# Mutating a nanobody against an SRPBCC family protein

The target is an SRPBCC family protein from Actinomycetes.

Target sequence: MFTLSQTSAEPVEAVWEKVSDLVGHAEGVPLQRVTSDPGPPRLGWRFTPRTAVGPLGFDDPMVVTVWEPPRRLRIEKVGRVLAGWADISLAALPEGGTRVTWQEEVVPANGALARRVRPVFDAAGKVVFGRALARILRDAG

Starting nanobody, with both chains numbered sequentially rather than by an antibody scheme: QVQLQESGGGLVQAGGSLRLSCAVSGITDGNNLMYWYRQAPGKQRELVAIIINDDRKAYADSAKGRFTISRDNTKNTVYLQMDNLKPEDTAVYYCNAYYGGKKYWGQGTQVTVSS

The two are predicted to dock like this:
Amino acid sequence: MFTLSQTSAEPVEAVWEKVSDLVGHAEGVPLQRVTSDPGPPRLGWRFTPRTAVGPLGFDDPMVVTVWEPPRRLRIEKVGRVLAGWADISLAALPEGGTRVTWQEEVVPANGALARRVRPVFDAAGKVVFGRALARILRDAG
Amino acid sequence: QVQLQESGGGLVQAGGSLRLSCAVSGITDGNNLMYWYRQAPGKQRELVAIIINDDRKAYADSAKGRFTISRDNTKNTVYLQMDNLKPEDTAVYYCNAYYGGKKYWGQGTQVTVSS
């Protein structure tokens, strides 16, 4: 598990619109297509990024298990390749703006392998998702 | 072929309890996402609870603190324990599975909570 904490000058509702665009973020990844349940994200809503090069690829299906706009969402990985979850919460800052707290675990679905590689996945994940969050917060909505 | 069969519905007084069961057949790969939904007369079907595995569960606000989803993998059965029932819990309750890119529904079981 790794934790990110970053701030934005924007109010909670504006930051929420950026952070909660789950399909938009996933479709921005090269070689990745997304399928989802119809309608907007909500409790029980599923989406499946698929990363592929020709016939070689994998699915990373996820389900929303917390959906509390504009302040908190949680998704769980339910596929056979990757295991983990993401938990994102937003808080208004006293001076204005928003703190984003992003906790995440991403490991191989194989439990024995996951235990061996967790420190590497946590370190790499913190860098990769930290840069992604910084980009999300910089985007002009 | 995937089949879901709900049971355990009935008439109960407010404050009472019921346990619903959903027998699941035709799912063999062990990665089944299971839901309970309900539909009251004149209303849209709404989510009640989700179970991913025995430790990971989620509940709609209307169910939190009163309902518990669980499963017995040896019986391939999903349960919904409903406590402190209220008249607004009156609905047809459906179990639902997501498997192989498709959703599967049971026929439903009626729960009626009298005041």

All structures and binding effects described here are computed predictions, not laboratory measurements.

## Arg56Lys

Arg56Lys, in the binder's CDR2, gives a predicted gain over the starting design. Like arginine, lysine lies against target Glu76 and forms a salt bridge with it, so the local contacts do not explain the difference. Elsewhere, binder Tyr35 acquires a hydrogen bond to target Arg46. This candidate becomes the incumbent, the design against which the next is judged.

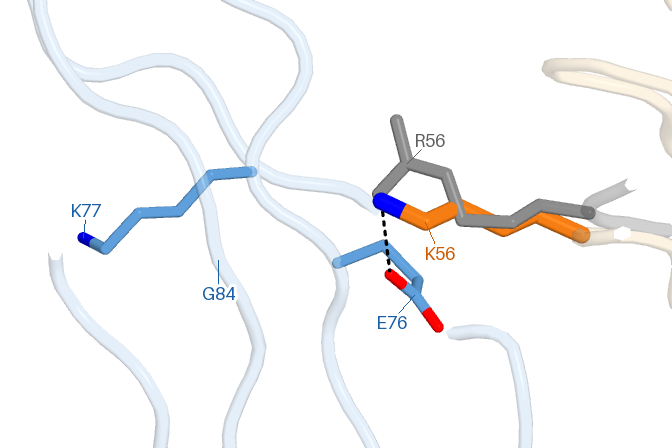
Arg56Lys is shown near Glu76 and Lys77, with the old side chain gray, the new one orange and target residues blue. Here and below, any dashes link polar atoms that lie close in one sampled model; the text goes by what most predictions agree on, which may be fewer bonds.

## Ala58Ser

Ala58Ser, also in CDR2, ranks far lower. Alanine rests against target Thr65; serine keeps that contact and adds a hydrogen bond to its backbone, while binder Tyr35 loses its bond to target Arg46. A new hydrogen bond need not repay the cost of taking a hydroxyl out of water, which may be the difficulty here. Ala58 stays.

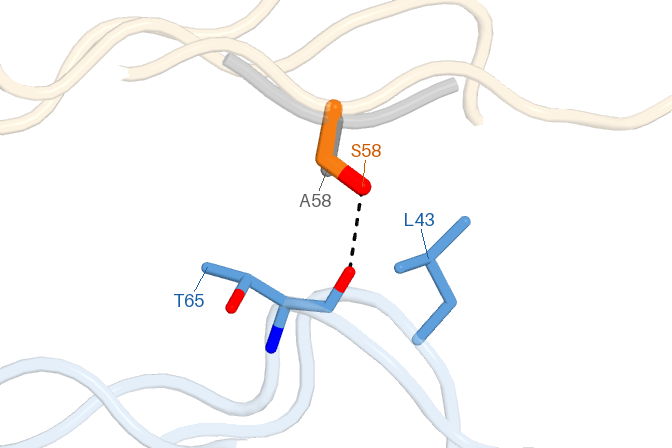
Ala58Ser is shown with target Leu43 and Thr65.

## Tyr98Trp + Gly101Leu

The calculation favors the CDR3 pair Tyr98Trp + Gly101Leu. Tyrosine touches only target Arg46, whereas the larger tryptophan also reaches Pro61 and Val78. Glycine has no lasting contact, but leucine meets target Thr48, Asp59 and Pro61. Binder Tyr37 and Asn96 gain hydrogen bonds to Arg46, although the salt bridge from binder Lys64 to target Glu68 disappears.

Covering more nonpolar surface plausibly explains the gain, but neither mutation can be credited alone. Both enter the incumbent.

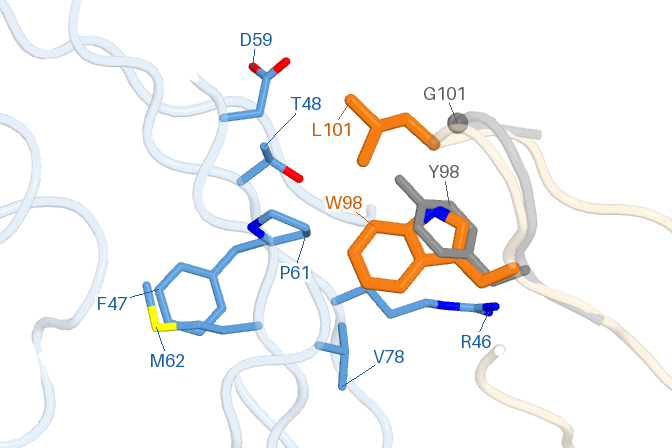
Tyr98Trp + Gly101Leu is shown with target residues including Arg46, Thr48, Asp59, Pro61 and Val78.

## Lys103Arg

Lys103Arg, in CDR3, brings a predicted loss. Either side chain forms a salt bridge with target Asp37 while pressing against the positively charged target Arg46. The bulkier arginine may be harder to accommodate beside that like charge, and the hydrogen bond from binder Tyr37 to Arg46 is lost. The incumbent is unchanged.

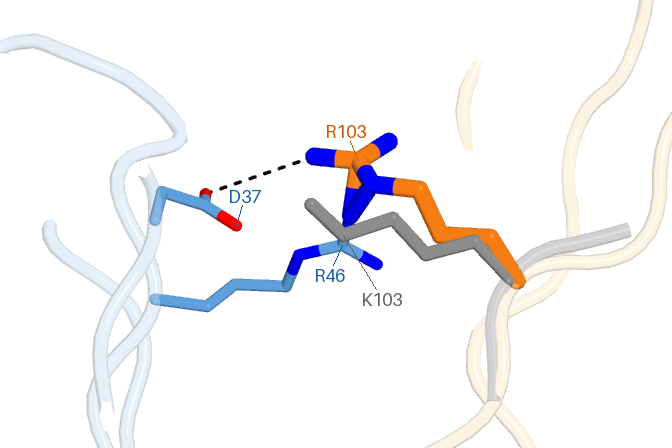
Lys103Arg is shown with target Asp37 and Arg46.

## Tyr35Arg + Ile52Val

Tyr35Arg + Ile52Val is strongly disfavored by the calculation. In CDR1, Tyr35 touches target Gly44 and Arg46 and hydrogen-bonds to both. Arginine keeps only the bond to the Gly44 backbone and puts a positive charge near Arg46. In CDR2, the shorter valine retains isoleucine's contact with target Val78 but no longer reaches Glu76.

Binder Tyr37 and Asn96 also lose their bonds to Arg46, and binder Lys56 gives up its salt bridge and sits near target Arg74. Repulsion and poorer packing could both contribute. Neither mutation is kept.

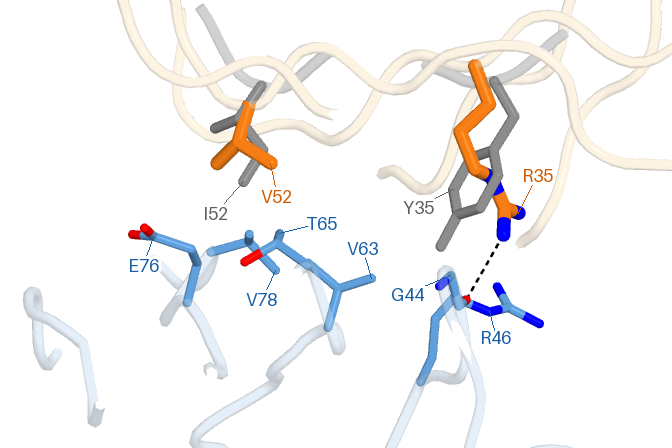
Tyr35Arg + Ile52Val is shown with target residues including Gly44, Arg46, Glu76 and Val78.

## Tyr35Gly + Tyr59Lys

Tyr35Gly + Tyr59Lys leaves the ranking about level. Glycine gives up all the tyrosine's contacts with target Gly44 and Arg46, while CDR2 position 59 only grazes target Leu43 before and after. Binder Ile50 loses touch with Leu43, and binder Asn31 meets target Gly79 and Arg80. Tyr35 thus seems less essential than its contacts suggest, although the new contacts may compensate. The incumbent stands.

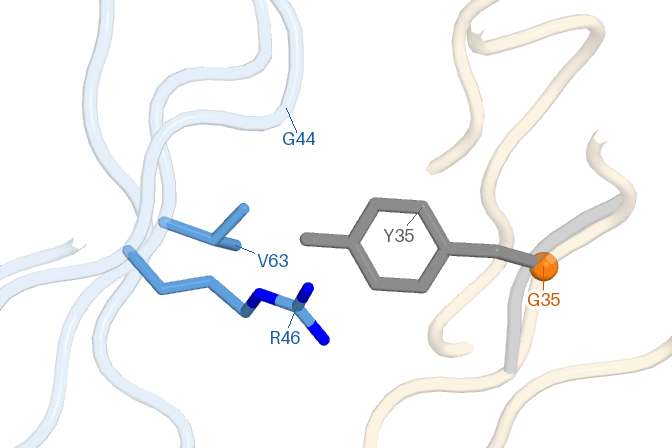
Tyr35Gly is shown with target Gly44, Arg46 and Val63.

## Asn53Thr + Lys103Asp

Asn53Thr + Lys103Asp ranks higher. CDR2 position 53 makes no consistent target contact with either side chain. At position 103, aspartate gives up the salt bridge to target Asp37 but forms one with Arg46, turning repulsion from that arginine into attraction. The gain comes despite the loss of hydrogen bonds from binder Tyr37 and Asn96 to Arg46.

Charge reversal is the likelier cause, though an indirect effect of threonine cannot be excluded. Both mutations are carried forward.

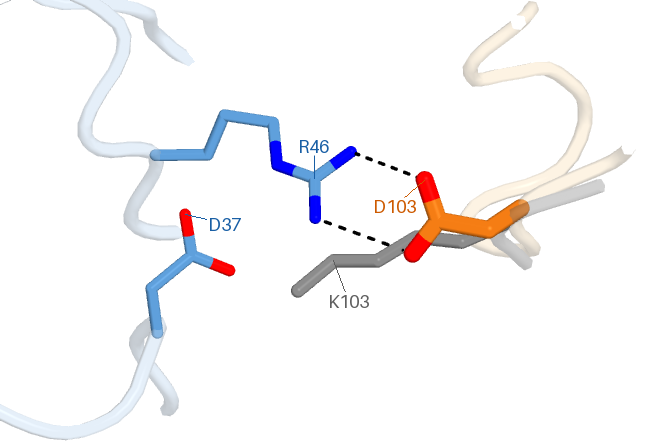
Lys103Asp is shown with target Asp37 and Arg46.

## Ile52Phe + Tyr59Val

A large predicted loss follows Ile52Phe + Tyr59Val. Phenylalanine lies against target Val63 and Thr65 instead of Glu76 and Val78, and valine loses the tyrosine's marginal contact with target Leu43. Nearby, binder Ala58 trades Thr65 for Leu43, while binder Asp54 and Lys56 approach like charges at target Glu76 and Arg74, respectively.

This rearrangement suggests that the ring fits poorly in isoleucine's place, although its effect is not isolated. The candidate is set aside.

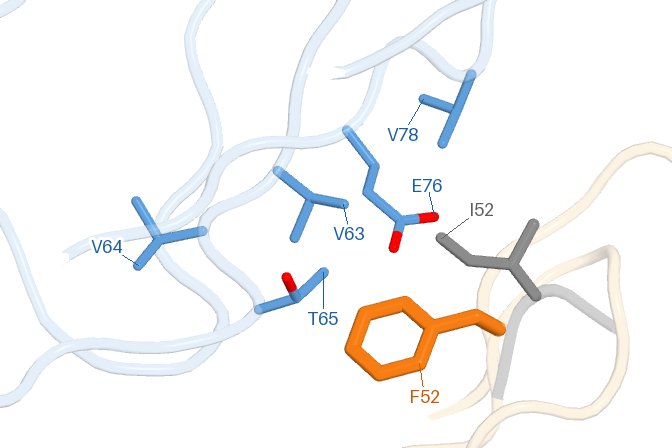
Ile52Phe is shown with target residues including Val63, Thr65, Glu76 and Val78.

## Tyr35Ile

Tyr35Ile makes no appreciable difference to the ranking. Isoleucine preserves neither the hydrogen bond to the target Gly44 backbone nor the packing against Gly44 and Arg46, while binder Asp29 gains a salt bridge to target Arg80. This single mutation supports the inference that the tyrosine is replaceable. With no gain on offer, the incumbent keeps Tyr35.

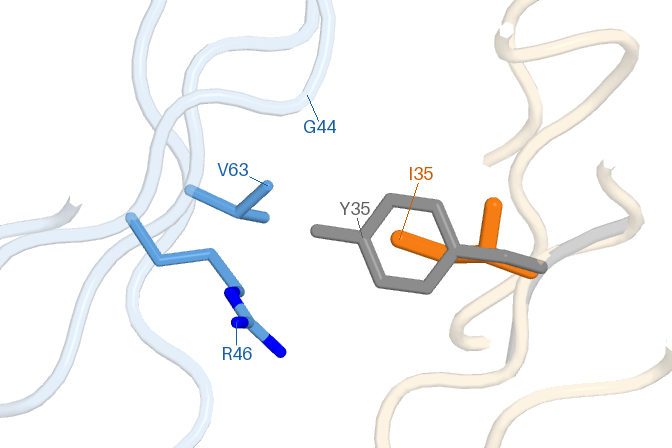
Tyr35Ile is shown with target Gly44, Arg46 and Val63.

## Lys56Tyr + Trp98Pro

The calculation heavily disfavors Lys56Tyr + Trp98Pro. Tyrosine sacrifices the salt bridge to target Glu76 but still touches it, and hydrogen-bonds to target Thr65 and Arg74. Proline keeps tryptophan's contact with target Arg46 while losing Pro61 and Val78. Binder Leu33 and Tyr35 also stop touching Arg46, and binder Leu101 leaves target Thr48.

Removing the large ring and constraining the CDR3 backbone could explain the loss, though the tyrosine may share responsibility. Neither mutation is retained.

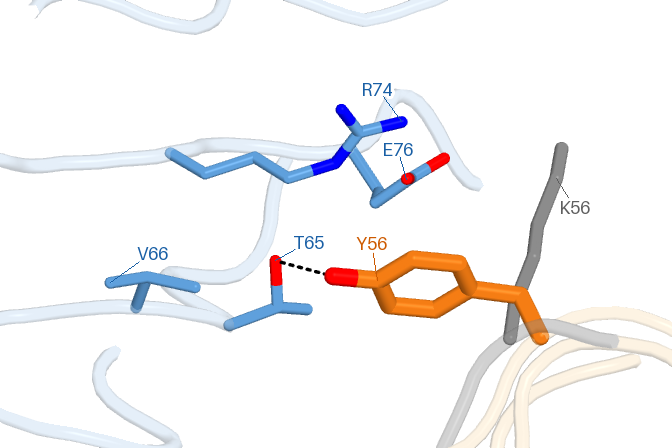
Lys56Tyr is shown with target Thr65, Val66, Arg74 and Glu76.

## Tyr99Arg

With Tyr99Arg, the candidate ranks about even with the incumbent. Although this CDR3 position adjoins Trp98, neither side chain engages the target consistently, which probably explains why the added charge is tolerated. Binder Leu33 loses its contact with target Arg46 at no evident cost. Tyr99 remains.

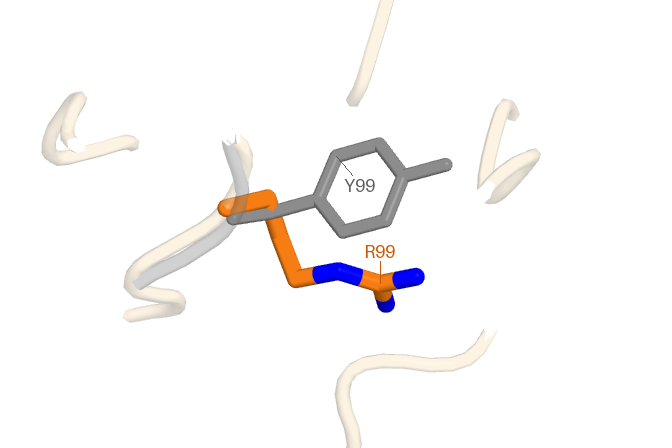
Tyr99Arg is shown with no target residue near enough to be drawn.

## Leu33Val + Lys56His

Leu33Val + Lys56His yields neither a predicted gain nor a loss. In CDR1, valine keeps leucine's contact with target Val63 and exchanges Arg46 for Val78. Histidine stays against target Glu76, with a hydrogen bond replacing the salt bridge. Binder Trp98 now reaches Val63, and binder Asp29 pairs with target Arg80. Similar interactions appear to stand in for the old ones, and the incumbent holds.

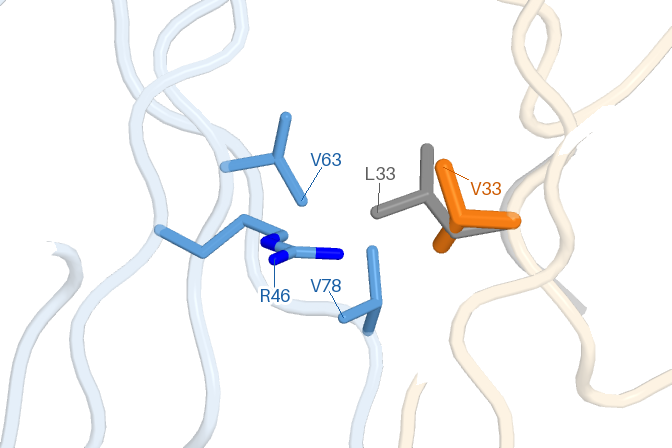
Leu33Val is shown with target Arg46, Val63 and Val78.

## Lys56Ala

Lys56Ala is essentially neutral in the calculation. Alanine cannot form the salt bridge and only brushes target Glu76, while binder Ile52 gains contact with target Val63. The bridge therefore seems to add little net benefit in this design, perhaps because water satisfies the charges nearly as well. The earlier advantage of lysine over arginine does not make lysine necessary, but it stays in the incumbent.

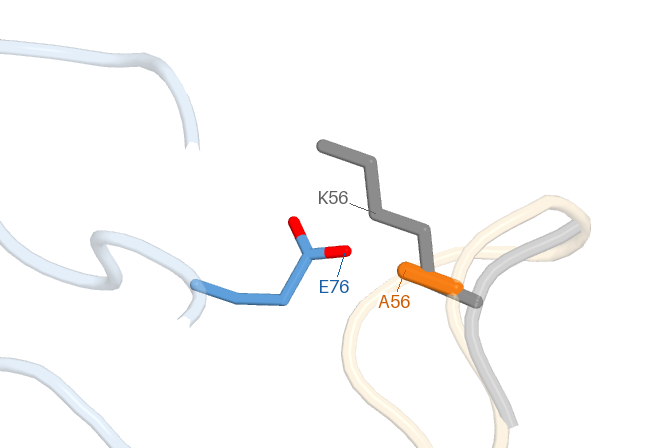
Lys56Ala is shown with target Glu76.

## Tyr35Phe + Asp103Glu

The ranking hardly moves with Tyr35Phe + Asp103Glu. Lacking the hydroxyl, phenylalanine loses the hydrogen bond to target Gly44, but it still touches Gly44 and Arg46 and adds Val63. The longer glutamate preserves the salt bridge to Arg46 and also lies against it, and binder Asn96 regains its bond to that arginine. Negative charge seems to matter more than length at position 103. The pair is not adopted.

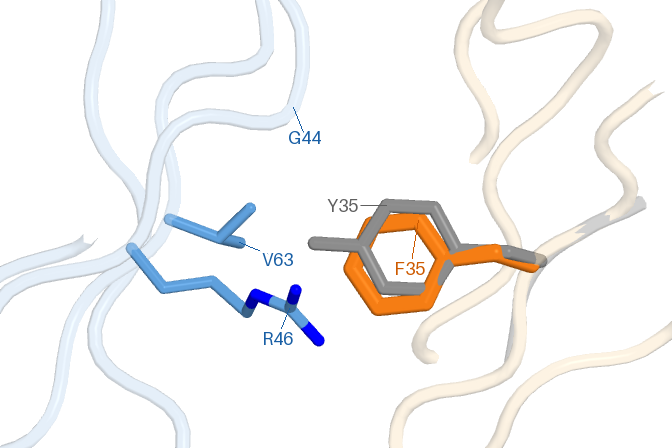
Tyr35Phe is shown with target Gly44, Arg46 and Val63.

## Leu101His

Leu101His ranks about the same as the incumbent. Histidine retains leucine's contacts with target Thr48 and Asp59 but loses Pro61. Because the threonine and aspartate are polar, this part of the surface can plausibly accept a polar ring as readily as a hydrocarbon side chain. Leu101 is kept.

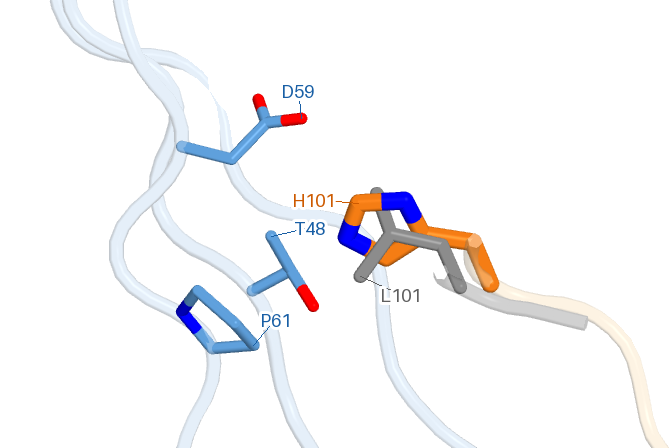
Leu101His is shown with target Thr48, Asp59 and Pro61.

## Asp29Ser + Ile50Glu

Asp29Ser + Ile50Glu produces a large predicted loss. In CDR1, serine gives up only a faint contact with target Arg80. In CDR2, isoleucine's packing against target Leu43 is replaced by glancing contacts from glutamate to Leu43, Gly44, Val63, Val64 and Thr65. A carboxylate in this largely nonpolar setting, without a positive partner, is the more plausible cause, though neither mutation is tested alone. The incumbent is retained.

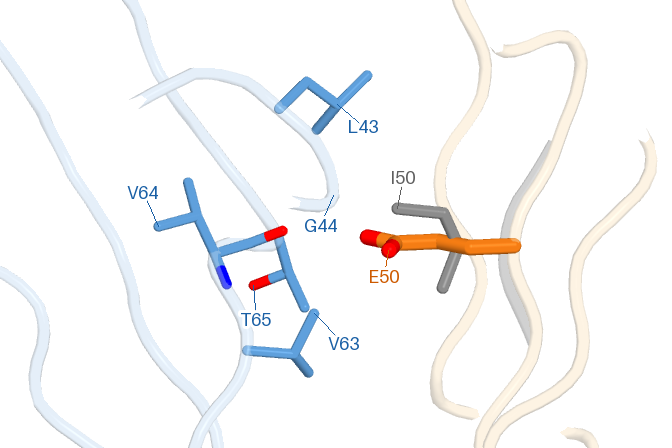
Ile50Glu is shown with target Leu43, Gly44, Val63, Val64 and Thr65.

## Ile52Lys + Asp103Trp

Ile52Lys + Asp103Trp ranks far lower. The model cannot place this candidate reliably on the target, so its contacts are unknown. Lysine introduces a charge where isoleucine meets target Glu76 and Val78, and tryptophan removes the carboxylate that pairs with target Arg46. Either change could be damaging, and both are discarded.

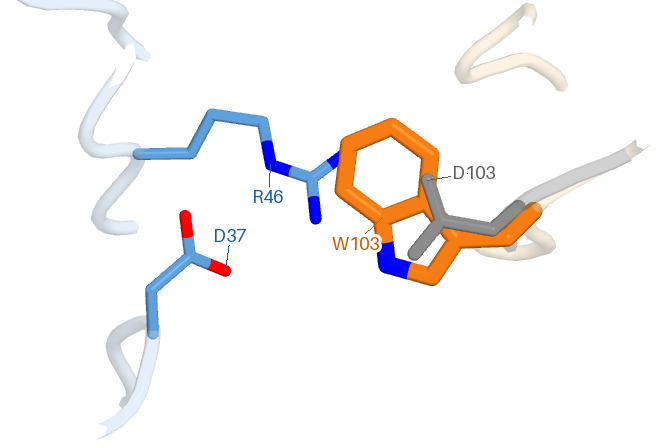
Asp103Trp is shown with target Asp37 and Arg46, with the variant superimposed on the incumbent's pose.

## The resulting design

The best design overall carries Asn53Thr + Arg56Lys + Tyr98Trp + Gly101Leu + Lys103Asp. It ranks far higher than the starting nanobody, and its interface is predicted with confidence.

Final sequence: QVQLQESGGGLVQAGGSLRLSCAVSGITDGNNLMYWYRQAPGKQRELVAIIITDDKKAYADSAKGRFTISRDNTKNTVYLQMDNLKPEDTAVYYCNAWYGLKDYWGQGTQVTVSS

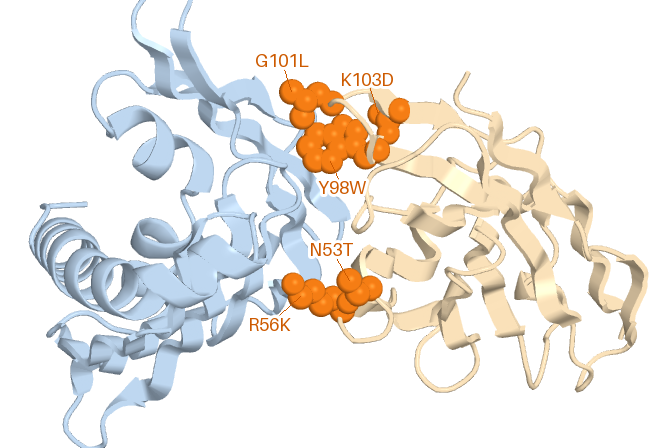
The whole final complex is shown with the target pale blue, the binder pale orange and the side chains that differ from the start as orange spheres.

## What the predictions favor against this target

Around target Arg46, the predictions favor an acidic residue at binder position 103, with aspartate and glutamate apparently comparable. They also favor substantial CDR3 side chains: Trp98 spanning target Arg46, Pro61 and Val78, and leucine or histidine at 101 against target Thr48 and Asp59.

In CDR2, the preferred side chains are nonpolar: Ile50 against target Leu43, which framework Leu47 also touches, Ile52 against target Glu76 and Val78, and Ala58 against target Thr65. Every candidate that alters position 50, 52 or 58 ranks far lower, although only Ala58Ser is tested alone.

Other binder positions appear more flexible. Position 33 accepts leucine or valine against target Val63, position 35 tolerates several uncharged residues, position 56 does not need its salt bridge, and position 99 accepts arginine.

The predictions argue against added positive charge beside target Arg46 and against serine at binder position 58. With less certainty, because the mutations come in pairs, they also disfavor charge at 50 or 52, a change of size at 52, and proline at 98.